Q: What is the target?

A: A bacterial thioesterase domain-containing protein, paired here with a nanobody binder. All structures and binding effects are computed predictions, not laboratory measurements.

Q: The target sequence is: MEKYIFELKMKVRDYECDLQGIVNNANYQHYIEHTRHEFLSSVGVSFAQLHQQGIDPVVARLNMAFKTPLTSGNEFISRLALRKEGIKYVFVQDIYRLPDLKPVIKSTVETVCVVNGRLSDSALFNEIFAPYLNQ

The starting nanobody, numbered sequentially, is: EVQLVESGGGVVQPGGSLRLSCAASGFPFKHYLMSWVRQAPGKGPEWVSWISTNGIIIFYADSVKGRFTISRDNSKNTLYLQMNSLRPEDTALYYCATDVDDDGEFISSSQGTLVTVSS

Structure prediction before any mutation:
């Protein structure tokens, strides 16, 4: 049971599908990346401001399980939870089809901070994300 | 222990209104999508409505759209269903349910409250 902290409604676009009308697997990465950016924006995080402060979050690992494929015109809910594992922030990102909430994908995105060119634990990230960690 | 306790059911005339409440405890309510489900006598369950964790994304079955309003108050751990312009076909056992698991099944459901719409 994931404790989702952010949810985004999205819709499949025709060009995201293959010839059989199902979403190409690579496009699920685009959906969850967009969701991460919308979440960070919603909590007042700007990647440009982080970069100016010498903080660069990077993806170290992505794991994705594909359950039910989406098709052209499907709407879906992109759901996000956040964990901290050592210096890593792990985004738990799952997609459900609308309106029936059929599971589409289950994923984790492991991120780390590069602070002034070094892999590090960011005090700023720790402060920003503390309210959103699994509570 | 997860607990979901409904209230607000009863007997009402066609065209009337009722408000159902579902009080939740034993889990972090604000992190769960919540649903209202109804089951008329001798029929299968019908997904009436659901509401996302922050209340922004909402679904209604076509049969209730425009008449029913789902809402939640995360500070009170309470889910609501305002039912207006009630019809005899709305007669059913109404229960609330939590989020879905990895198989798309409700993690927890309440026992239900009876709503009877009759003249």
């Amino acid at each position: 049971m994931e404790k989702y902290i952010f949810e985004l409604k999205m819709k499949v676009r025709d060009y995201e599908c293959d010839l059989q009308g199902i979403v190409n697997n690579a496009n699920y990465q685009h959906y969850i990346e967009h969701t991460r950016h919308e979440f960070l924006s919603s909590v007042g995080v700007s990647f440009a401001q982080l970069h100016q402060q010498g903080i660069d979050p990077v993806v170290a690992r992505l794991n994705m399980a594909f359950k039910t494929p989406l098709t052209s015109g499907n709407e879906f809910i992109s759901r996000l939870a956040l964990r901290k594992e050592g210096i890593k922030y792990v985004f738990v990102q799952d997609i459900y089809r609308l309106p029936d909430l059929k599971p589409v994908i289950k994923s984790t995105v492991e991120t780390v901070c590069v602070v002034n060119g070094r892999l590090s634990d960011s005090a700023l990230f720790n402060e920003i994300f503390a309210p959103y960690l699994n509570q | 222990e997860v607990q979901l306790v409904e209230s607000g059911g009863g007997v009402v005339q066609p065209g009337g209104s009722l408000r159902l409440s579902c009080a939740a405890s034993g889990f972090p309510f604000k992190h769960y999508l919540m649903s209202w489900v109804r089951q008329a006598p001798g029929k299968g369950p019908e997904w009436v409505s659901w509401i996302s964790t922050n209340g922004i994304i909402i679904f209604y079955a076509d049969s209730v759209k425009g008449r029913f309003t789902i809402s939640r108050d995360n500070s009170k751990n309470t889910l609501y269903l305002q039912m207006n312009s009630l019809r005899p076909e709305d007669t059913a056992l109404y229960y609330c349910a939590t989020d879905v698991d990895d198989d798309g099944e409700f993690i927890s459901s309440s026992q239900g409250t009876l709503v009877t719409v009759s003249s």

Where does it sit?

A: Across the target's strands and loops, covering the N-terminal stretch from M1 to K9, I77 and R79, and the region from Y96 to K106.

Q: Is binding lower or higher after changing the binder's S to Y at position 52 and D to Q at position 99?

A: Predicted to be far lower, with no reliable pose. S52 only grazes target E7, while D99 forms a salt bridge with target R79. Added bulk or lost charge could be responsible.

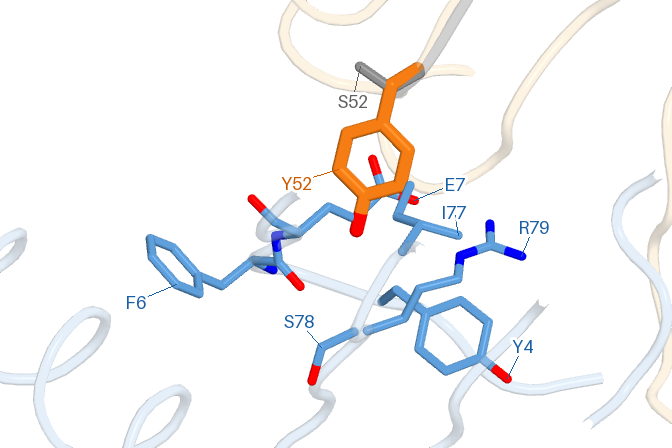
S to Y at position 52, overlaid on the earlier pose, with the old side chain gray, the new one orange and target residues, including E7 and R79, blue. Throughout, dashed lines are the polar contacts of just the one model drawn; the text goes by what most predictions agree on, which may be fewer bonds.

Q: Is the variant with S to K at position 52 and N to K at position 54 worse than the start?

A: Yes, it is predicted to be much worse and cannot be confidently placed. Both original residues brush target E7. Lysines complement its charge but may be too long here.

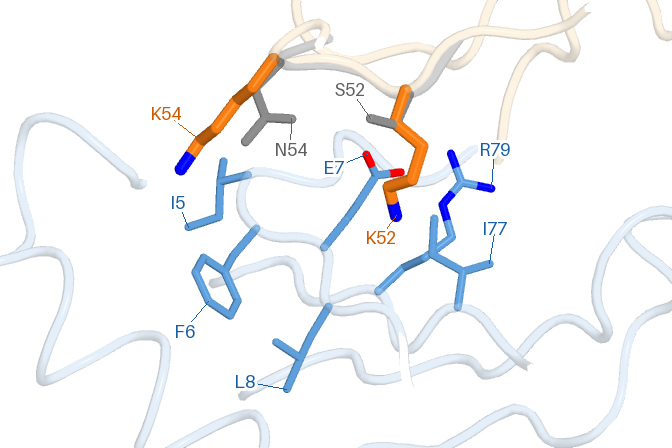
Lysines at positions 52 and 54, overlaid on the earlier pose near target E7 and R79.

Q: Do T to K at position 53 and D to I at position 101 make a weaker or stronger partner?

A: Far weaker, the predictions suggest, with no dependable pose. T53 hydrogen-bonds to target E7 through backbone and side chain, whereas D101 only skims target Y96 and P103. Neither substitution is isolated.

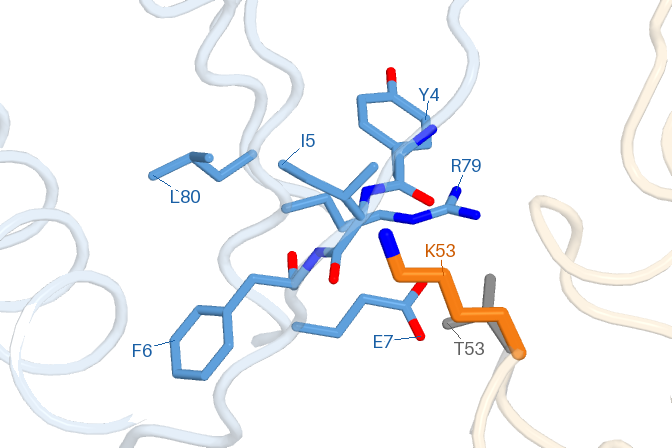
T to K at position 53, overlaid on the earlier pose near target Y4, I5 and E7.

Q: Is binding lower or higher after T to H at position 53 alone?

A: Much lower in the prediction, and the placement is uncertain. The ring may be unable to reproduce threonine's hydrogen bonding to target E7.

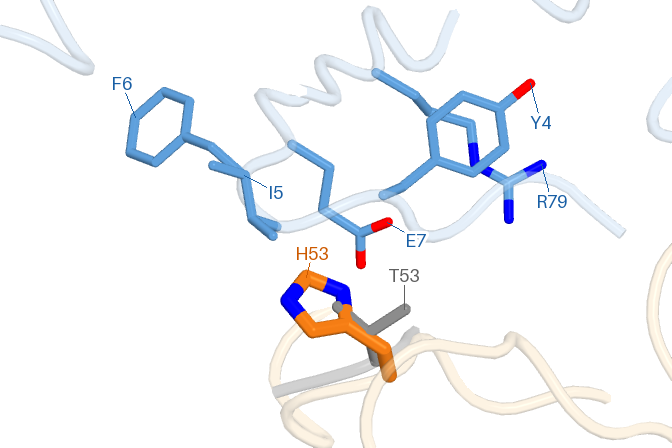
T to H at position 53, near target I5, E7 and R79.

Q: Is a variant worse with S to R at position 52, I to V at position 57 and I to L at position 107?

A: Yes, far worse as modelled, without a settled pose. I57 lies against target E7, K9 and I77, and I107 against target M1. Enlarging S52 beside target E7 is again a suspect, though never tested alone.

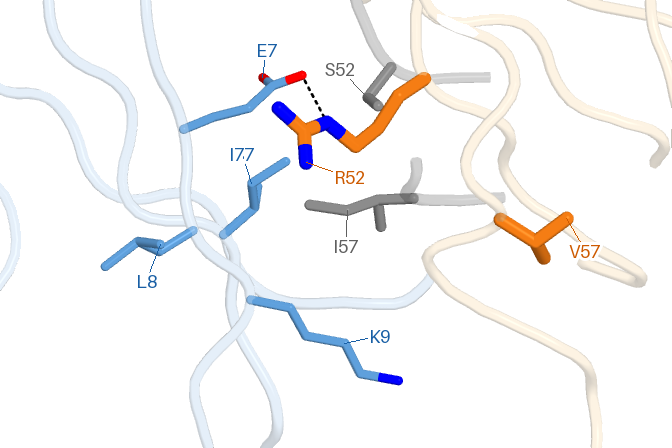
I to V at position 57 and S to R at position 52, near target E7, K9 and I77.

Q: Does L to V at position 33 give a weaker or stronger partner?

A: Much weaker, by prediction, with no clear placement. L33 rests against target L101, and the shorter valine may not reach that hydrophobic partner.

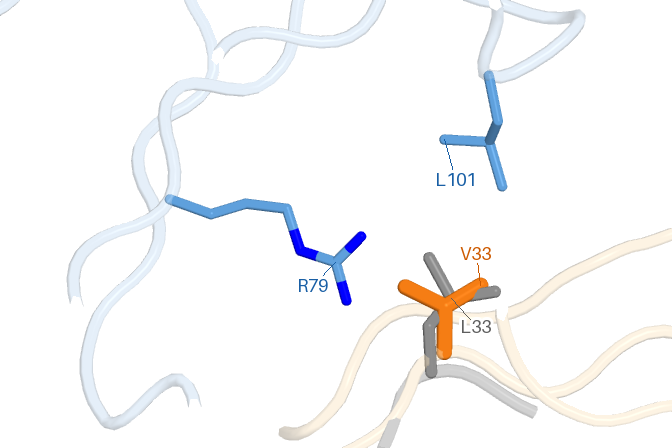
L to V at position 33, near target R79 and L101.

Q: Is binding lower or higher after F to D at position 59 and I to T at position 107?

A: Computed to be far lower, leaving the pose unresolved. F59 covers target P99 and I107 meets target M1, so polar replacements plausibly weaken nonpolar contacts.

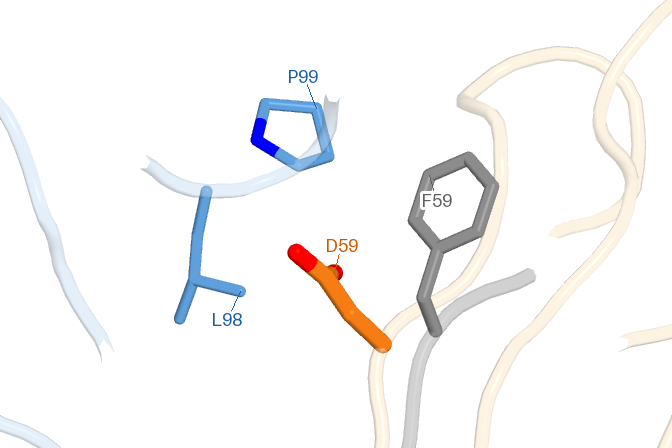
F to D at position 59, near target L98 and P99.

Q: Is the variant with W to F at position 50 and V to W at position 100 worse?

A: Yes, it is predicted to be far worse, with no trustworthy pose. W50 nestles against target L98, P99 and L101 and donates a hydrogen bond to P99's backbone, which phenylalanine cannot. Tryptophan may also overfill V100's place against target Y96 and L101.

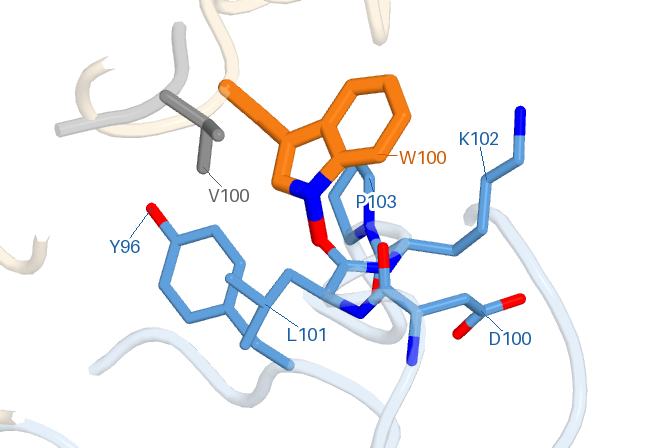
V to W at position 100, near target Y96 and L101.

Q: Do N to I at position 54 and D to Y at position 101 make a weaker or stronger partner?

A: Far weaker as computed, and not reliably placed. N54 only grazes target E7, and D101 target Y96 and P103, so the contacts do not explain the loss.

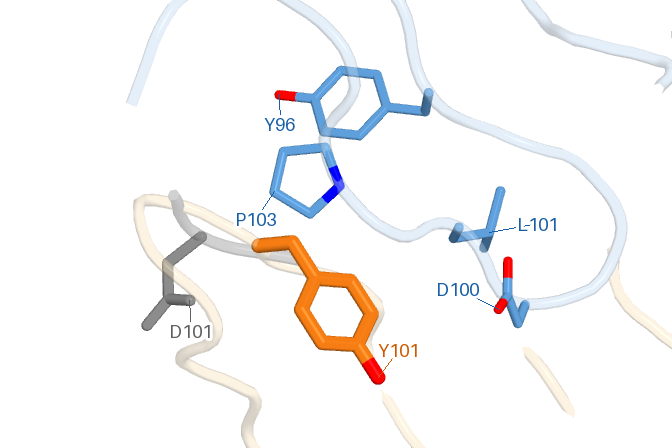
D to Y at position 101, near target Y96 and P103.

Q: Is binding lower or higher after W to Y at position 50 and I to P at position 57?

A: Lower, the prediction says. Y50 keeps tryptophan's contacts, including the hydrogen bond, but P57 loses those with target E7, K9 and I77. Binder I58 picks up target K9, I77 and L98, while W47 leaves target L101 and T53 loses a hydrogen bond to target E7. Proline seems the likelier cause.

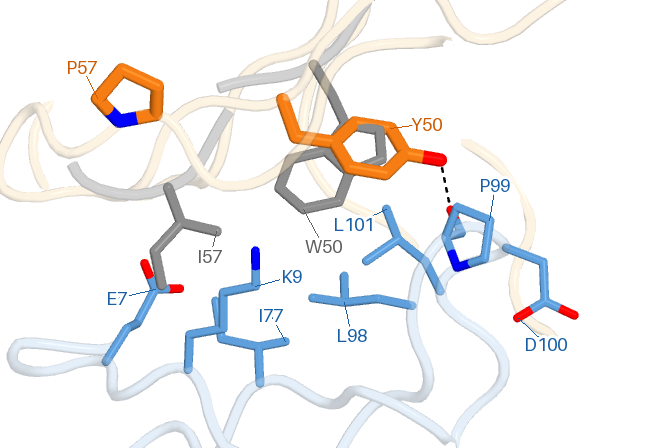
W to Y at position 50 and I to P at position 57, near target K9, I77 and P99.

Q: Is D to Q at position 99 alone worse than the start?

A: Yes, much worse by prediction, with no convincing pose. Neutral glutamine cannot keep the salt bridge to target R79, suggesting that this charge anchors the binder.

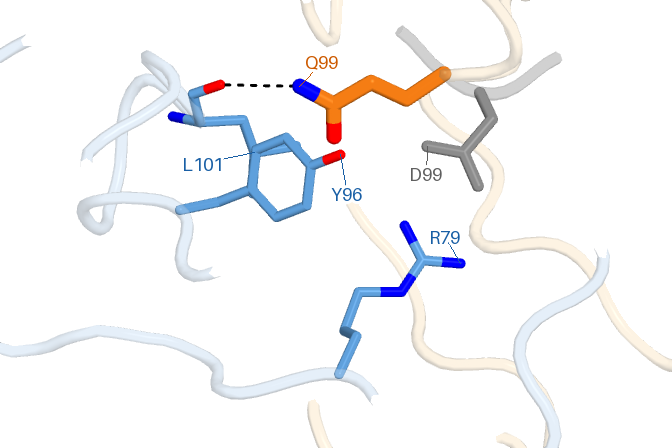
D to Q at position 99, near target R79, Y96 and L101.

Q: Does Y to F at position 32 give a weaker or stronger partner?

A: Apparently neither, as modelled. Both rings lie against target M1, so the hydroxyl seems dispensable. The start remains the best design so far.

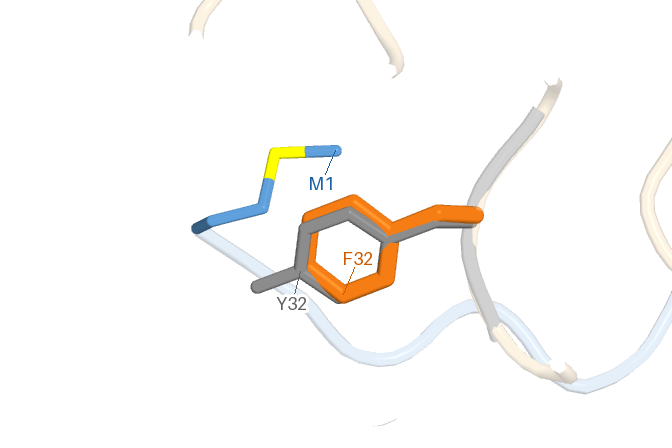
Y to F at position 32, beside target M1.

Q: Is binding lower or higher after Y to H at position 32 and D to E at position 103?

A: Predicted to be higher, and both substitutions carry forward. H32 still meets target M1, and E103, like aspartate, just brushes target P103. Elsewhere, I57 gains contact with target L8 and D102 settles against target K106, so the benefit may be indirect.

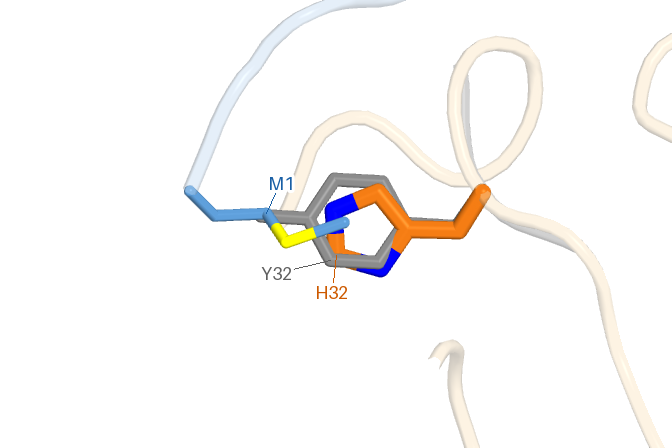
Y to H at position 32, beside target M1.

Q: Is a variant with T to N at position 53, D to L at position 99 and D to N at position 101 worse than the best design so far?

A: Yes, it is computed to be far worse, its placement unclear. Losing the salt bridge to target R79 could suffice, though T53's bonds to target E7 are also at stake.

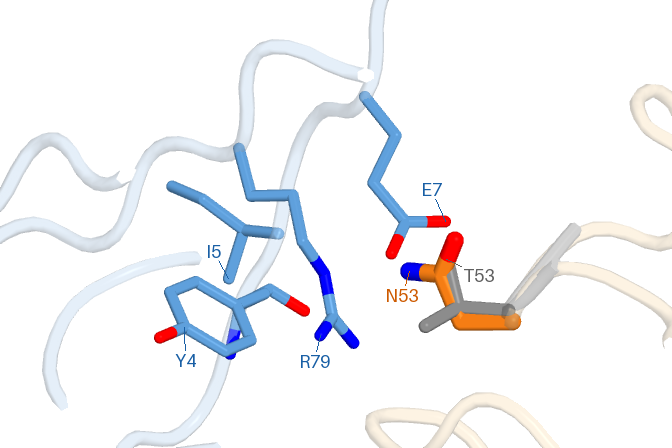
T to N at position 53, overlaid on the earlier pose near target E7 and R79.

Q: Do T to R at position 53, N to S at position 54 and I to R at position 56 make a weaker or stronger partner?

A: Stronger, the predictions suggest, and all three are kept. R53 trades threonine's bonds to target E7 for hydrogen bonds to the backbone of target Y4 and I5, while S54 and S52 now bond to E7. Position 56 makes no lasting contact before or after. H32 gains a bond to target E2's backbone, and I57 leaves target L8. The rearranged network may explain the gain, but no single substitution can be credited.

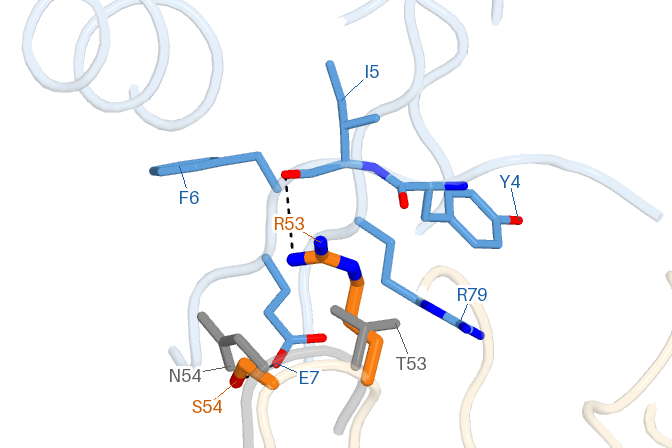
T to R at position 53 and N to S at position 54, near target Y4, I5 and E7.

Q: Is binding lower or higher after P to G at position 28?

A: Higher, by prediction, making this the best design so far. Proline's contact with target K3 disappears, as do H32's with target E2, and glycine adds none. The contacts do not explain the gain, though a more flexible loop might.

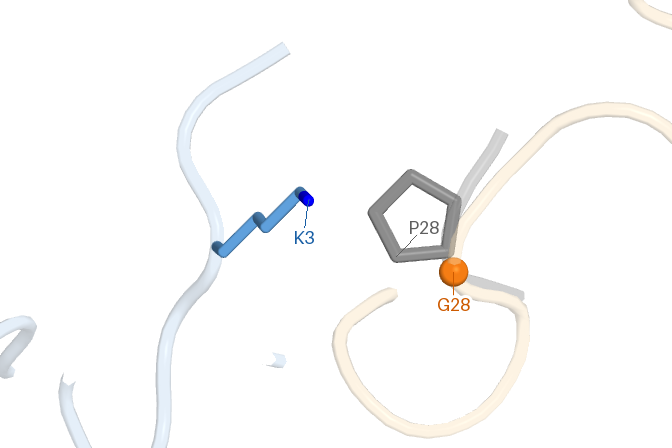
P to G at position 28, beside target K3.

Q: Is a variant worse with R to G at position 53, S to D at position 54 and D to E at position 102?

A: Yes, far worse as modelled, with no reliable pose. Glycine removes the side chain reaching target Y4 and I5, aspartate may repel target E7, and the longer glutamate could disturb the salt bridge to target K106.

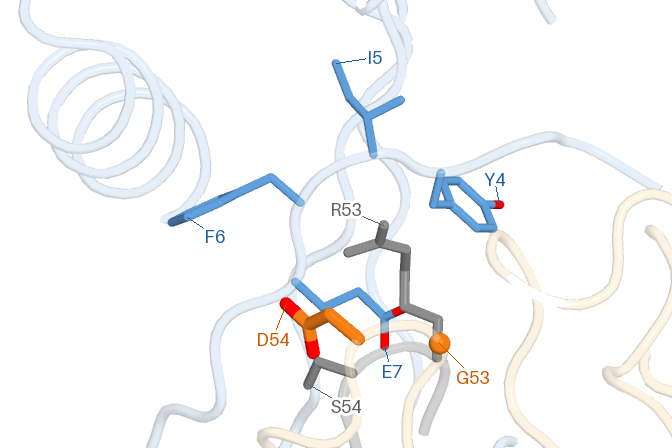
R to G at position 53 and S to D at position 54, near target Y4, I5 and E7.

Q: Which design is best overall?

A: The one carrying G28, H32, R53, S54, R56 and E103. It is predicted to bind far better than the start, with a confidently modelled interface.

Its sequence is: EVQLVESGGGVVQPGGSLRLSCAASGFGFKHHLMSWVRQAPGKGPEWVSWISRSGRIIFYADSVKGRFTISRDNSKNTLYLQMNSLRPEDTALYYCATDVDDEGEFISSSQGTLVTVSS

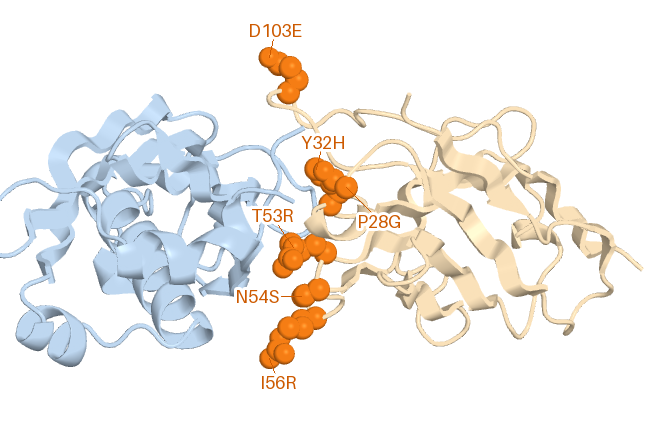
The final complex, with the target pale blue, the binder pale orange and substituted side chains as orange spheres.

Q: What does this target want from a binder?

A: The predictions favor aspartates at binder positions 99 and 102, facing target R79 and K106. They favor hydrophobic L33, W47, W50, F59 and V100 around the target's Y96 to L101 stretch, with I57 against target K9 and I77. Along the target's N-terminus, F27, H32 and I107 meet M1, H31 and R53 hydrogen-bond to the backbone, and small hydroxyl side chains at 52 and 54 engage E7. Glycine is preferred to proline at 28.

They disfavor neutralizing D99, shortening L33 or placing histidine at 53. Bulky residues at 52 or 100, proline at 57 and acids at 54 or 59 also look risky, though that evidence comes only from combined substitutions.